Designing a nanobody against the Rof transcriptional antiterminator

The nanobody covers a surface of Rof, a transcriptional antiterminator from Pleurocapsales, where beta strands meet short helical segments. The strands present a tryptophan, a lysine and several acidic side chains, with a hydrophobic patch beside them.

Target sequence: MSNYTPVSCELYDHLEAIATLKQECSLTYKQENGQWAKARGKIVDVYAADGADWCKLSDDTVIRLDQIEDFESN

Starting nanobody: QVQLVESGGGLVQPGGSLRLSCAASGFLLSKAINYWVRQAPGKGPEWLSHMSRSGILIKYTDSVKGRFTISRDNAKNTLYLQMNSLKPDDTAVYYCVALDPDRDFYQYWGQGTQVTVSS

Predicted complex (target, then binder):
Amino acid sequence: MSNYTPVSCELYDHLEAIATLKQECSLTYKQENGQWAKARGKIVDVYAADGADWCKLSDDTVIRLDQIEDFESN
Amino acid sequence: QVQLVESGGGLVQPGGSLRLSCAASGFLLSKAINYWVRQAPGKGPEWLSHMSRSGILIKYTDSVKGRFTISRDNAKNTLYLQMNSLKPDDTAVYYCVALDPDRDFYQYWGQGTQVTVSS
């Protein structure tokens, strides 16, 4: 994994709000190989580990927050 | 038909400023992820900055952070890059890119605009 750059408090708070409200969301993120990917579901956890911040979706997809390039919610 | 047209490039002295524009037609920039990409002679493309569809998420690469500002005017369907404190290393062709995550990440590219920073 590349070096982690902390995301803004605004983004972090937005993702936590989406998780708390149990909203369906779509996340677009850039993988380590440089390819874009999309994950859809509810965010079940936003947490700090291994010097980085992460989100986990209901399908068990785990995304490092600085990989996220776009998100949409209901 | 979809079109992205960049403008605002030119010759500028080190320390100067330029504002690039990217006017979109045929689709809404707010329905795509918007990027600024530059390509200097003899180098691969460098993805400088992006803005999410909602405009909430904005990122910059380290080489331009604090000097360049991305913004978007949804009413004019236009993306901007304000470039301050320009350096000779910023000399490149600058491209606007719109990426559609709902169409398998299809990318629309503009023709590019040349920025030259030289004394």
């Amino acid at each position: 994994m590349s070096n982690y750059t902390p995301v803004s408090c605004e983004l972090y708070d937005h993702l936590e709000a989406i998780a708390t409200l149990k909203q369906e969301c779509s996340l677009t993120y850039k993988q380590e190989n440089g390819q874009w990917a999309k994950a859809r579901g509810k965010i079940v956890d936003v947490y700090a580990a291994d010097g980085a911040d992460w989100c986990k979706l209901s399908d068990d997809t785990v995304i490092r927050l600085d990989q996220i390039e776009d998100f949409e919610s209901n | 038909q979809v079109q992205l047209v960049e403008s605002g490039g030119g010759l500028v002295q080190p320390g100067g400023s330029l504002r690039l524009s990217c006017a979109a037609s045929g689709f809404l920039l707010s329905k795509a992820i918007n990027y600024w990409v530059r390509q200097a002679p003899g180098k691969g493309p460098e993805w400088l900055s992006h803005m999410s569809r909602s405009g909430i998420l904005i990122k910059y690469t380290d080489s331009v952070k604090g000097r360049f500002t991305i913004s978007r005017d949804n009413a004019k369907n236009t993306l901007y890059l304000q470039m301050n404190s320009l350096k000779p290393d910023d000399t490149a062709v600058y491209y606007c890119v719109a990426l559609d995550p709902d169409r398998d990440f299809y990318q629309y590219w503009g023709q590019g605009t040349q920025v030259t920073v030289s004394s």

Every structure here, and every gain, loss or tie, is estimated by computation rather than measured. Each variant is made from the template, the best design so far, and compared with it. Mutations are always in the nanobody, and the partners its residues touch belong to Rof. Numbering is sequential along each chain and follows no antibody scheme.

1. In CDR2, Ser52 rests against Rof Asp70, Ile56 touches His14 and Phe71, and Lys59 hydrogen-bonds to the backbone of Asp66 and Ile68. How does S52R+I56S+K59F fare? Result: It underperforms the template by a wide margin in silico. No reliable binding arrangement emerges, so the loss cannot be traced to a particular contact.

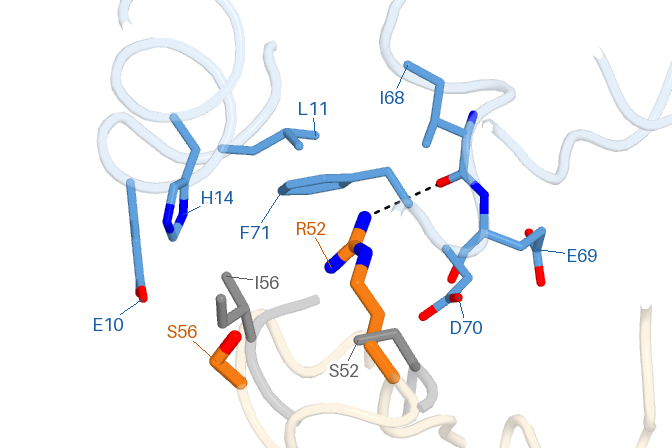
S52R+I56S near Rof His14, Asp70 and Phe71, with old side chains gray, new ones orange and target residues blue. Here and below, any dashes link polar atoms that lie close in one sampled model; the discussion ignores those that don't recur across predictions.

2. His50 in CDR2 touches Rof Glu69 and hydrogen-bonds to its backbone, while Phe105 in CDR3 lies against Thr28, Trp36, Ala37 and Lys38. What follows from H50N+F105L? Result: The variant outperforms in silico and becomes the template. Asn50 touches Glu69 without the hydrogen bond, and Leu105 keeps all the old partners except Thr28. Nanobody Lys59 gains a salt bridge to Glu69, while Asp102 loses one to Lys38. Smaller side chains may let the surfaces settle together, though neither mutation can be credited alone.

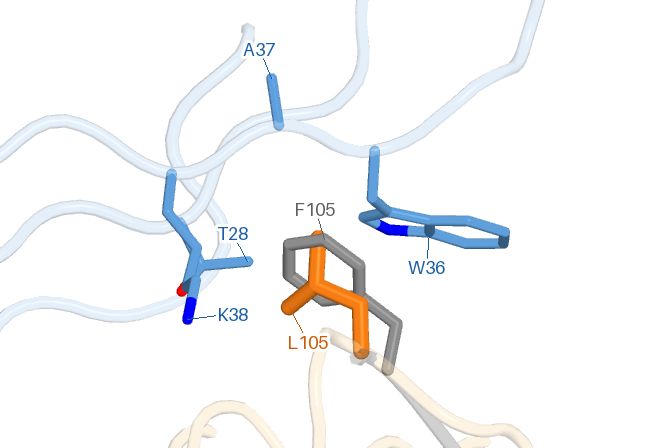
F105L beside Rof Thr28, Trp36, Ala37 and Lys38.

3. Ile33 in CDR1 touches Rof Thr28 and Asp70, Ser52 also meets Asp70, and Leu105 covers Trp36, Ala37 and Lys38. What does I33N+S52Y+L105Y do? Result: In silico, it underperforms severely. Its placement on Rof is uncertain, although crowding by the two tyrosines is one possible cause.

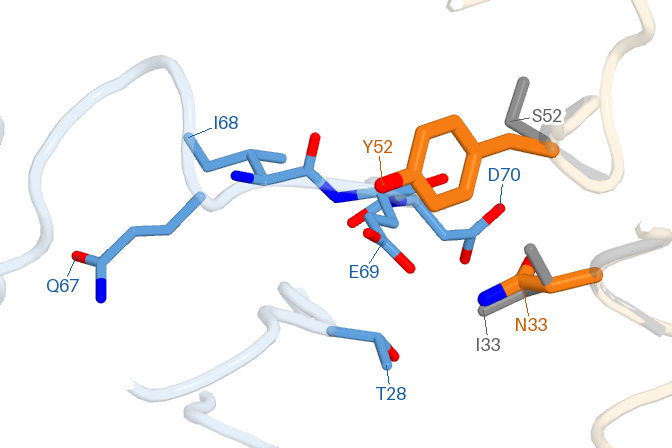
I33N+S52Y, overlaid on the template's pose, near Rof Thr28, Glu69 and Asp70.

4. Leu99 and Leu105 in CDR3 both lean on Rof Trp36, and Leu105 also reaches Ala37 and Lys38. How does L99W+L105H compare? Result: It greatly underperforms in silico. Trp99 keeps Trp36 and adds Thr28, but His105 has no lasting contact, and the nanobody's Lys59 salt bridge disappears. A polar histidine is probably a poor substitute for leucine against the tryptophan ring.

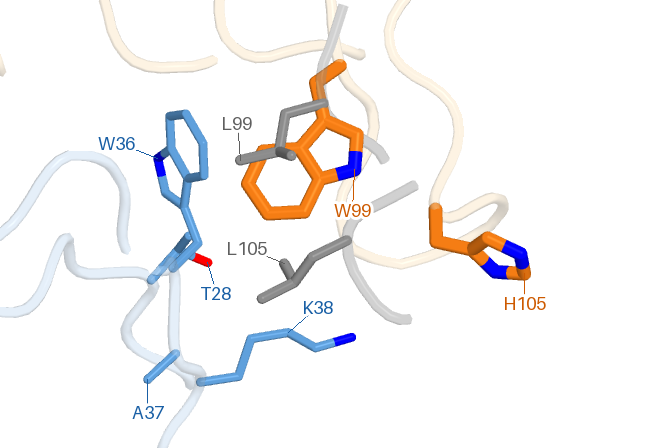
L99W+L105H with Rof Thr28, Trp36, Ala37 and Lys38.

5. The backbone of Pro101 in CDR3 hydrogen-bonds to Rof Lys38, and Leu105 lies along Trp36 to Lys38. What happens with P101R+L105S? Result: This pair underperforms heavily in silico. Arg101 keeps the backbone bond, hydrogen-bonds to Ser26 and Thr28, and forms a salt bridge with Asp70, but brings its positive charge close to Lys38. Ser105 holds no steady contact. Repulsion and lost hydrophobic packing may outweigh the new polar bonds.

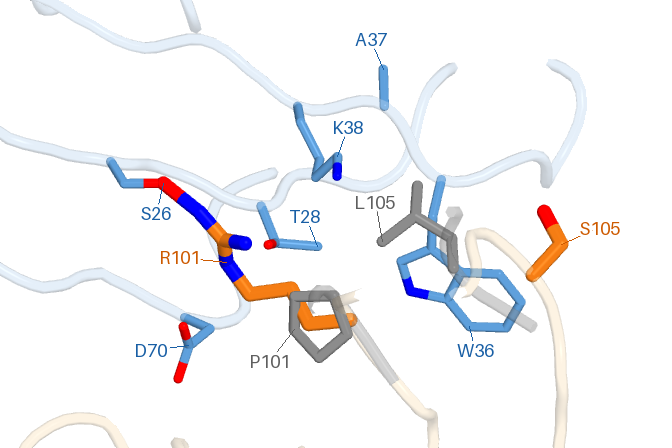
P101R+L105S among Rof Ser26, Thr28, Trp36, Lys38 and Asp70.

6. Tyr35 in CDR1 hydrogen-bonds to Rof Trp36 and Glu69. In CDR2, Arg53 forms salt bridges with Asp70 and Glu72, and Leu57 touches Leu11, Ile68 and Glu69. Where does Y35F+R53P+L57N stand? Result: It underperforms sharply in silico, and no dependable pose is found. The mutations remove a hydroxyl, a positive charge and a hydrophobic side chain, any of which could matter.

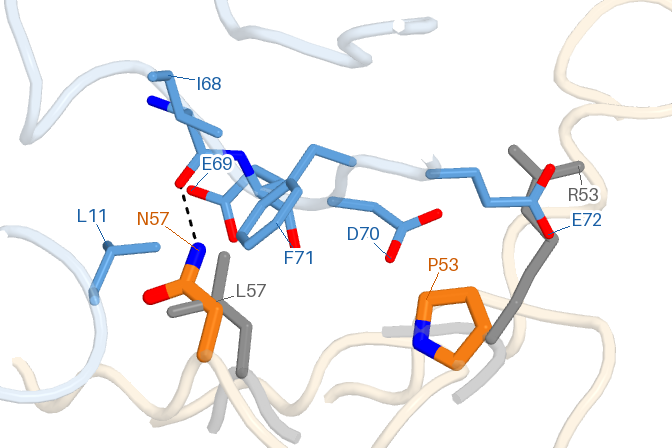
R53P+L57N near Rof Leu11, Ile68, Asp70 and Glu72.

7. Ser52 touches Rof Asp70, Arg53 pairs with Asp70 and Glu72, and Leu105 spans Trp36 to Lys38. What comes of S52T+R53Y+L105V? Result: The variant underperforms by a large margin in silico. Its contacts cannot be assigned with confidence, but losing arginine's charge beside two acidic residues plausibly contributes.

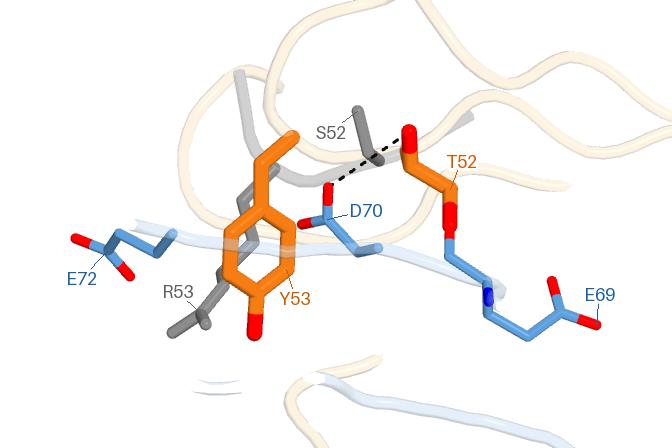
S52T+R53Y beside Rof Glu69, Asp70 and Glu72.

8. Leu28 in CDR1 has no steady partner, Leu57 touches Rof Leu11, Ile68 and Glu69, and Pro101 bonds through its backbone to Lys38. How does L28P+L57I+P101V fare? Result: It outperforms in silico, and all three mutations enter the template. Pro28 likewise has no steady partner, and Val101 keeps the backbone bond. Ile57 retains leucine's partners and adds Asp70 and Phe71. Isoleucine's branching may fit this patch better, though the other mutations could help by altering loop shape.

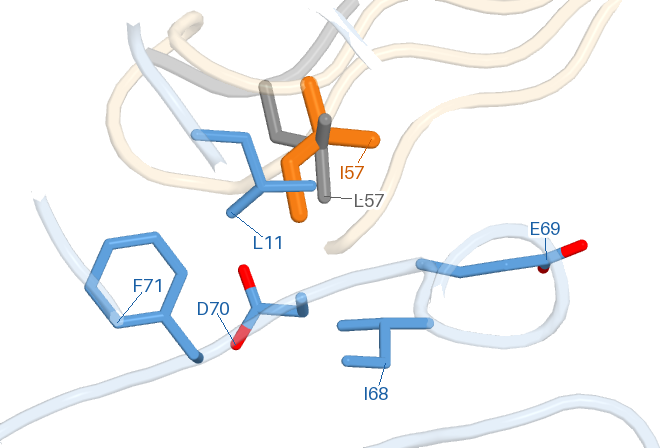
L57I with Rof Leu11 and Ile68 through Phe71.

9. Within CDR2, Ser52 meets Rof Asp70, Ser54 has no lasting contact, and Ile57 covers Leu11 and Ile68 through Phe71. What is the effect of S52N+S54D+I57F? Result: In silico, the variant greatly underperforms. Asn52 adds a hydrogen bond to Asp70, Asp54 finds no partner, and Phe57 loses Asp70 and Phe71. The ring may fit less snugly, and an added negative charge may be unwelcome near this acidic strand.

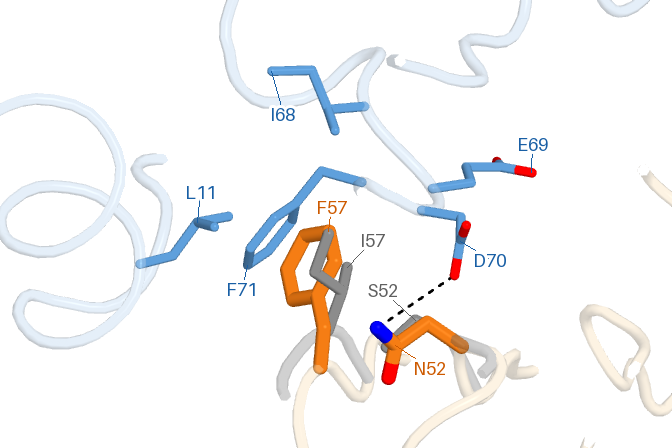
S52N+I57F near Rof Leu11, Ile68, Asp70 and Phe71.

10. Asn50 now only grazes Rof Glu69, Val101 bonds through its backbone to Lys38, and Leu105 touches Trp36, Ala37 and Lys38. What does N50H+V101P+L105F bring? Result: Restoring these starting residues gives a variant that underperforms in silico. His50 regains its bond to the Glu69 backbone, Pro101 keeps the bond to Lys38, and Phe105 trades Lys38 for Thr28. The nanobody recovers its Asp102 salt bridge and loses that of Lys59. This mirrors variant 2, suggesting a preference for the smaller residue at 50, 105 or both.

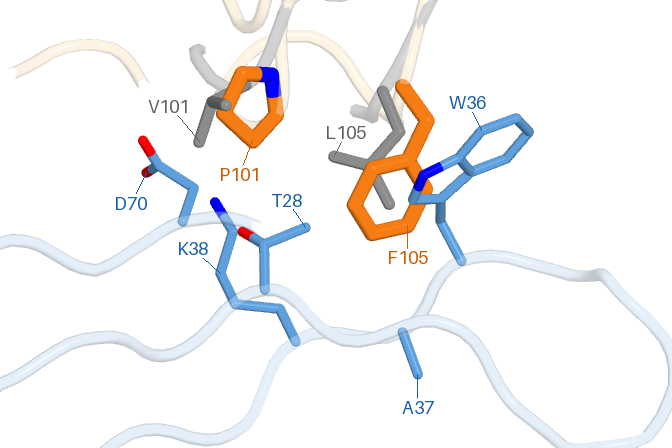
V101P+L105F beside Rof Thr28, Trp36, Ala37 and Lys38.

11. Gln107 in CDR3 just brushes Rof Trp36. How does Q107L compare? Result: It runs about level with the template in silico and is not kept. Leu107 rests against Trp36, and nanobody Ile33 gains contact with Glu69, while the Lys59 salt bridge is lost. The changes may cancel, or each may matter little.

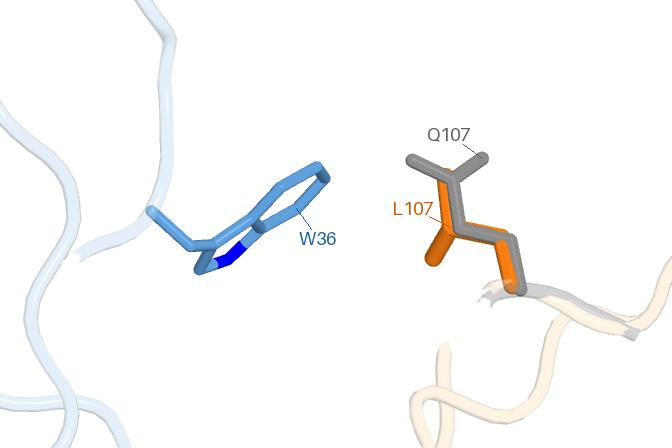
Q107L next to Rof Trp36.

12. Ser54 in CDR2 makes no steady contact with Rof. What happens with S54N? Result: The variant outperforms in silico and takes over as the template. Asn54 makes only glancing contact with Phe71. The gain belongs to this mutation alone, but so faint a contact does not explain it.

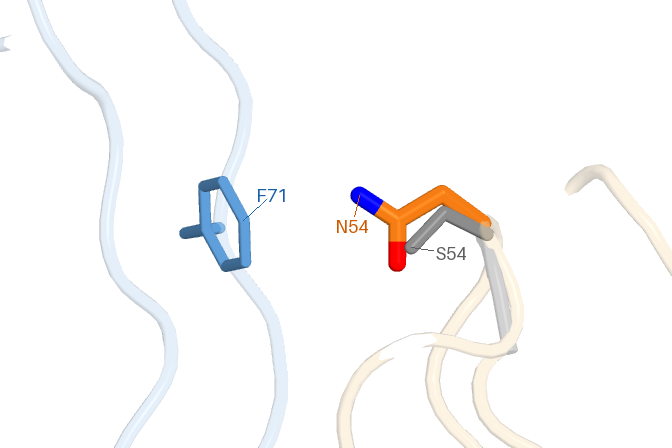
S54N next to Rof Phe71.

13. Leu99 sits against Rof Trp36, and Leu105 against Trp36, Ala37 and Lys38. What follows from L99G+L105F? Result: The pair underperforms in silico. Gly99 loses its hold on Rof, and Phe105 exchanges Lys38 for Thr28. Nanobody Tyr35 also stops packing against Glu69, and Lys59 loses its salt bridge. Removing a leucine from Trp36 may loosen the surrounding interface, though Phe105 could share the blame.

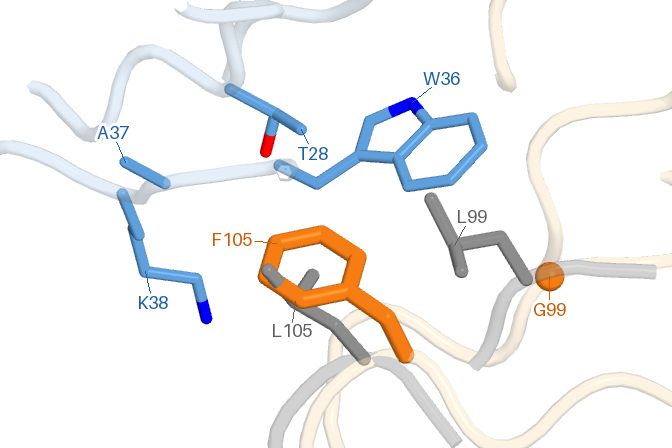
L99G+L105F with Rof Thr28, Trp36, Ala37 and Lys38.

14. Asn50 lightly touches Rof Glu69, and Ile57 lies across Leu11 and Ile68 through Phe71. Where does N50H+I57L stand? Result: In silico, it underperforms the template. His50 hydrogen-bonds to the Glu69 backbone, and nanobody Asn54 to that of Phe71. However, Leu57 no longer reaches Asp70 or Phe71, and the Lys59 salt bridge goes. The added hydrogen bonds apparently fail to repay these losses.

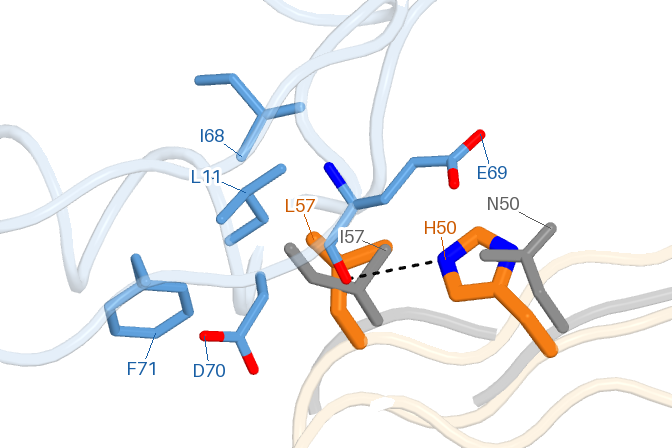
N50H+I57L near Rof Leu11, Glu69, Asp70 and Phe71.

15. Asn54 skims Rof Phe71, while Ile57 contacts Leu11 and Ile68 through Phe71. What does N54Y+I57T do? Result: It underperforms by a wide margin in silico. Tyr54 only grazes Asp70, Phe71 and Glu72, and Thr57 retains Glu69 alone. Threonine branches like isoleucine but is smaller and polar, which suggests that this patch needs hydrophobic bulk as well as shape.

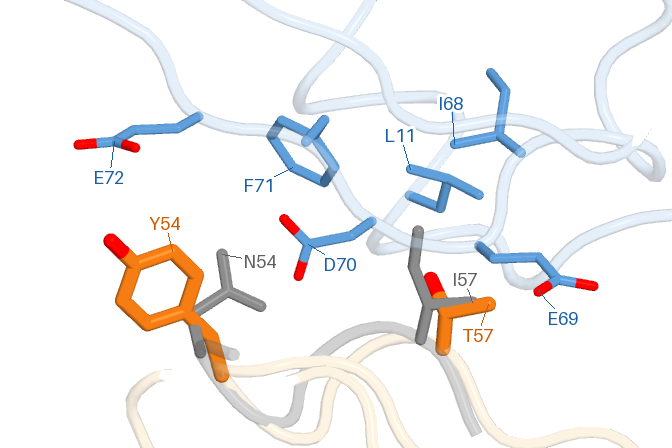
N54Y+I57T beside Rof Leu11 and Ile68 through Glu72.

16. Tyr35 both touches and hydrogen-bonds to Rof Trp36 and Glu69, and Ser52 rests on Asp70. How does Y35A+S52N fare? Result: This variant underperforms in silico. Ala35 has no lasting contact, while Asn52 adds a hydrogen bond to Asp70. Elsewhere in the nanobody, Ile33 reaches Trp36, Asn50 bonds to Glu69 and Ile56 meets Leu11, but Leu105 loses Ala37. These adjustments probably make up only partly for the missing tyrosine.

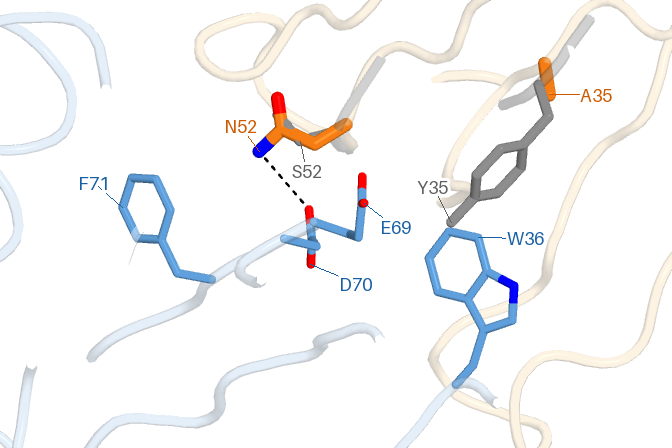
Y35A+S52N with Rof Trp36, Glu69, Asp70 and Phe71.

17. Ser52 touches Rof Asp70 and Leu99 touches Trp36, while Lys59 bonds to the backbone of Asp66 and Ile68 and pairs with Glu69. What comes of S52L+K59R+L99F? Result: It underperforms severely in silico. No trustworthy pose is available to explain why, although all three side chains grow and may crowd the interface.

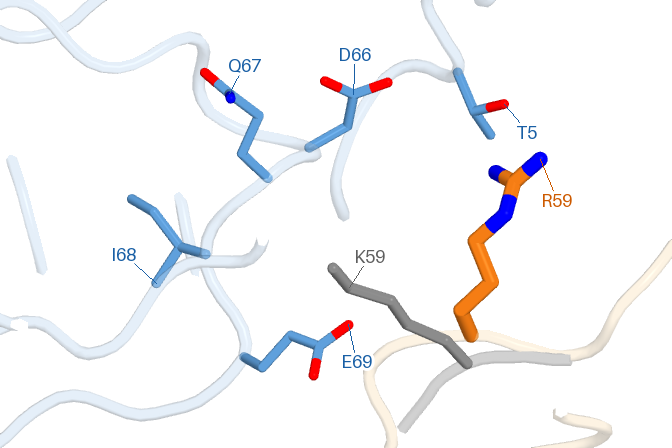
K59R, overlaid on the template's pose, near Rof Asp66, Ile68 and Glu69.

The best design overall is variant 12, which carries L28P+H50N+S54N+L57I+P101V+F105L. It far outperforms the starting nanobody in silico, and its interface is predicted with confidence.

Final sequence: QVQLVESGGGLVQPGGSLRLSCAASGFPLSKAINYWVRQAPGKGPEWLSNMSRNGIIIKYTDSVKGRFTISRDNAKNTLYLQMNSLKPDDTAVYYCVALDVDRDLYQYWGQGTQVTVSS

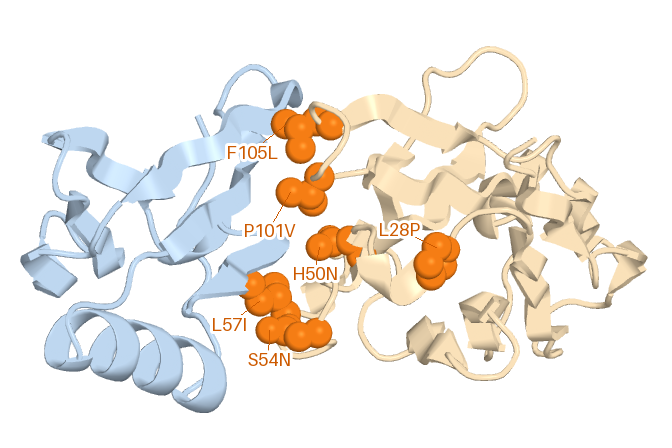
The final complex, with Rof pale blue, the nanobody pale orange and side chains that differ from the start as orange spheres.

The predictions favor medium-sized aliphatic side chains on two areas of Rof. Nanobody Leu99 and Leu105 join framework Trp47 around Rof Trp36, while nanobody Ile56 and Ile57 cover the patch containing Rof Leu11, His14, Ile68 and Phe71. Nanobody Tyr35 spans Trp36 and Glu69, and Ile33 spans Thr28 and Asp70.

Along Rof's acidic strand, the favored nanobody places positive charges at Arg53 and Lys59, with a small serine at 52. Asparagine is preferred to serine at 54, the only gain traced to a single mutation. Asn50, Pro28 and Val101 come with the best design but have no separately established benefit, and position 101 holds Rof Lys38 through its backbone.

The predictions argue against enlarging nanobody position 52, putting aromatic or polar residues at 57 or 105, replacing Leu99 with glycine or an aromatic residue, and giving up Tyr35 or Arg53. These cautions are inferences from combined mutations. Across the variants, extra hydrogen bonds do not appear to compensate for lost hydrophobic packing.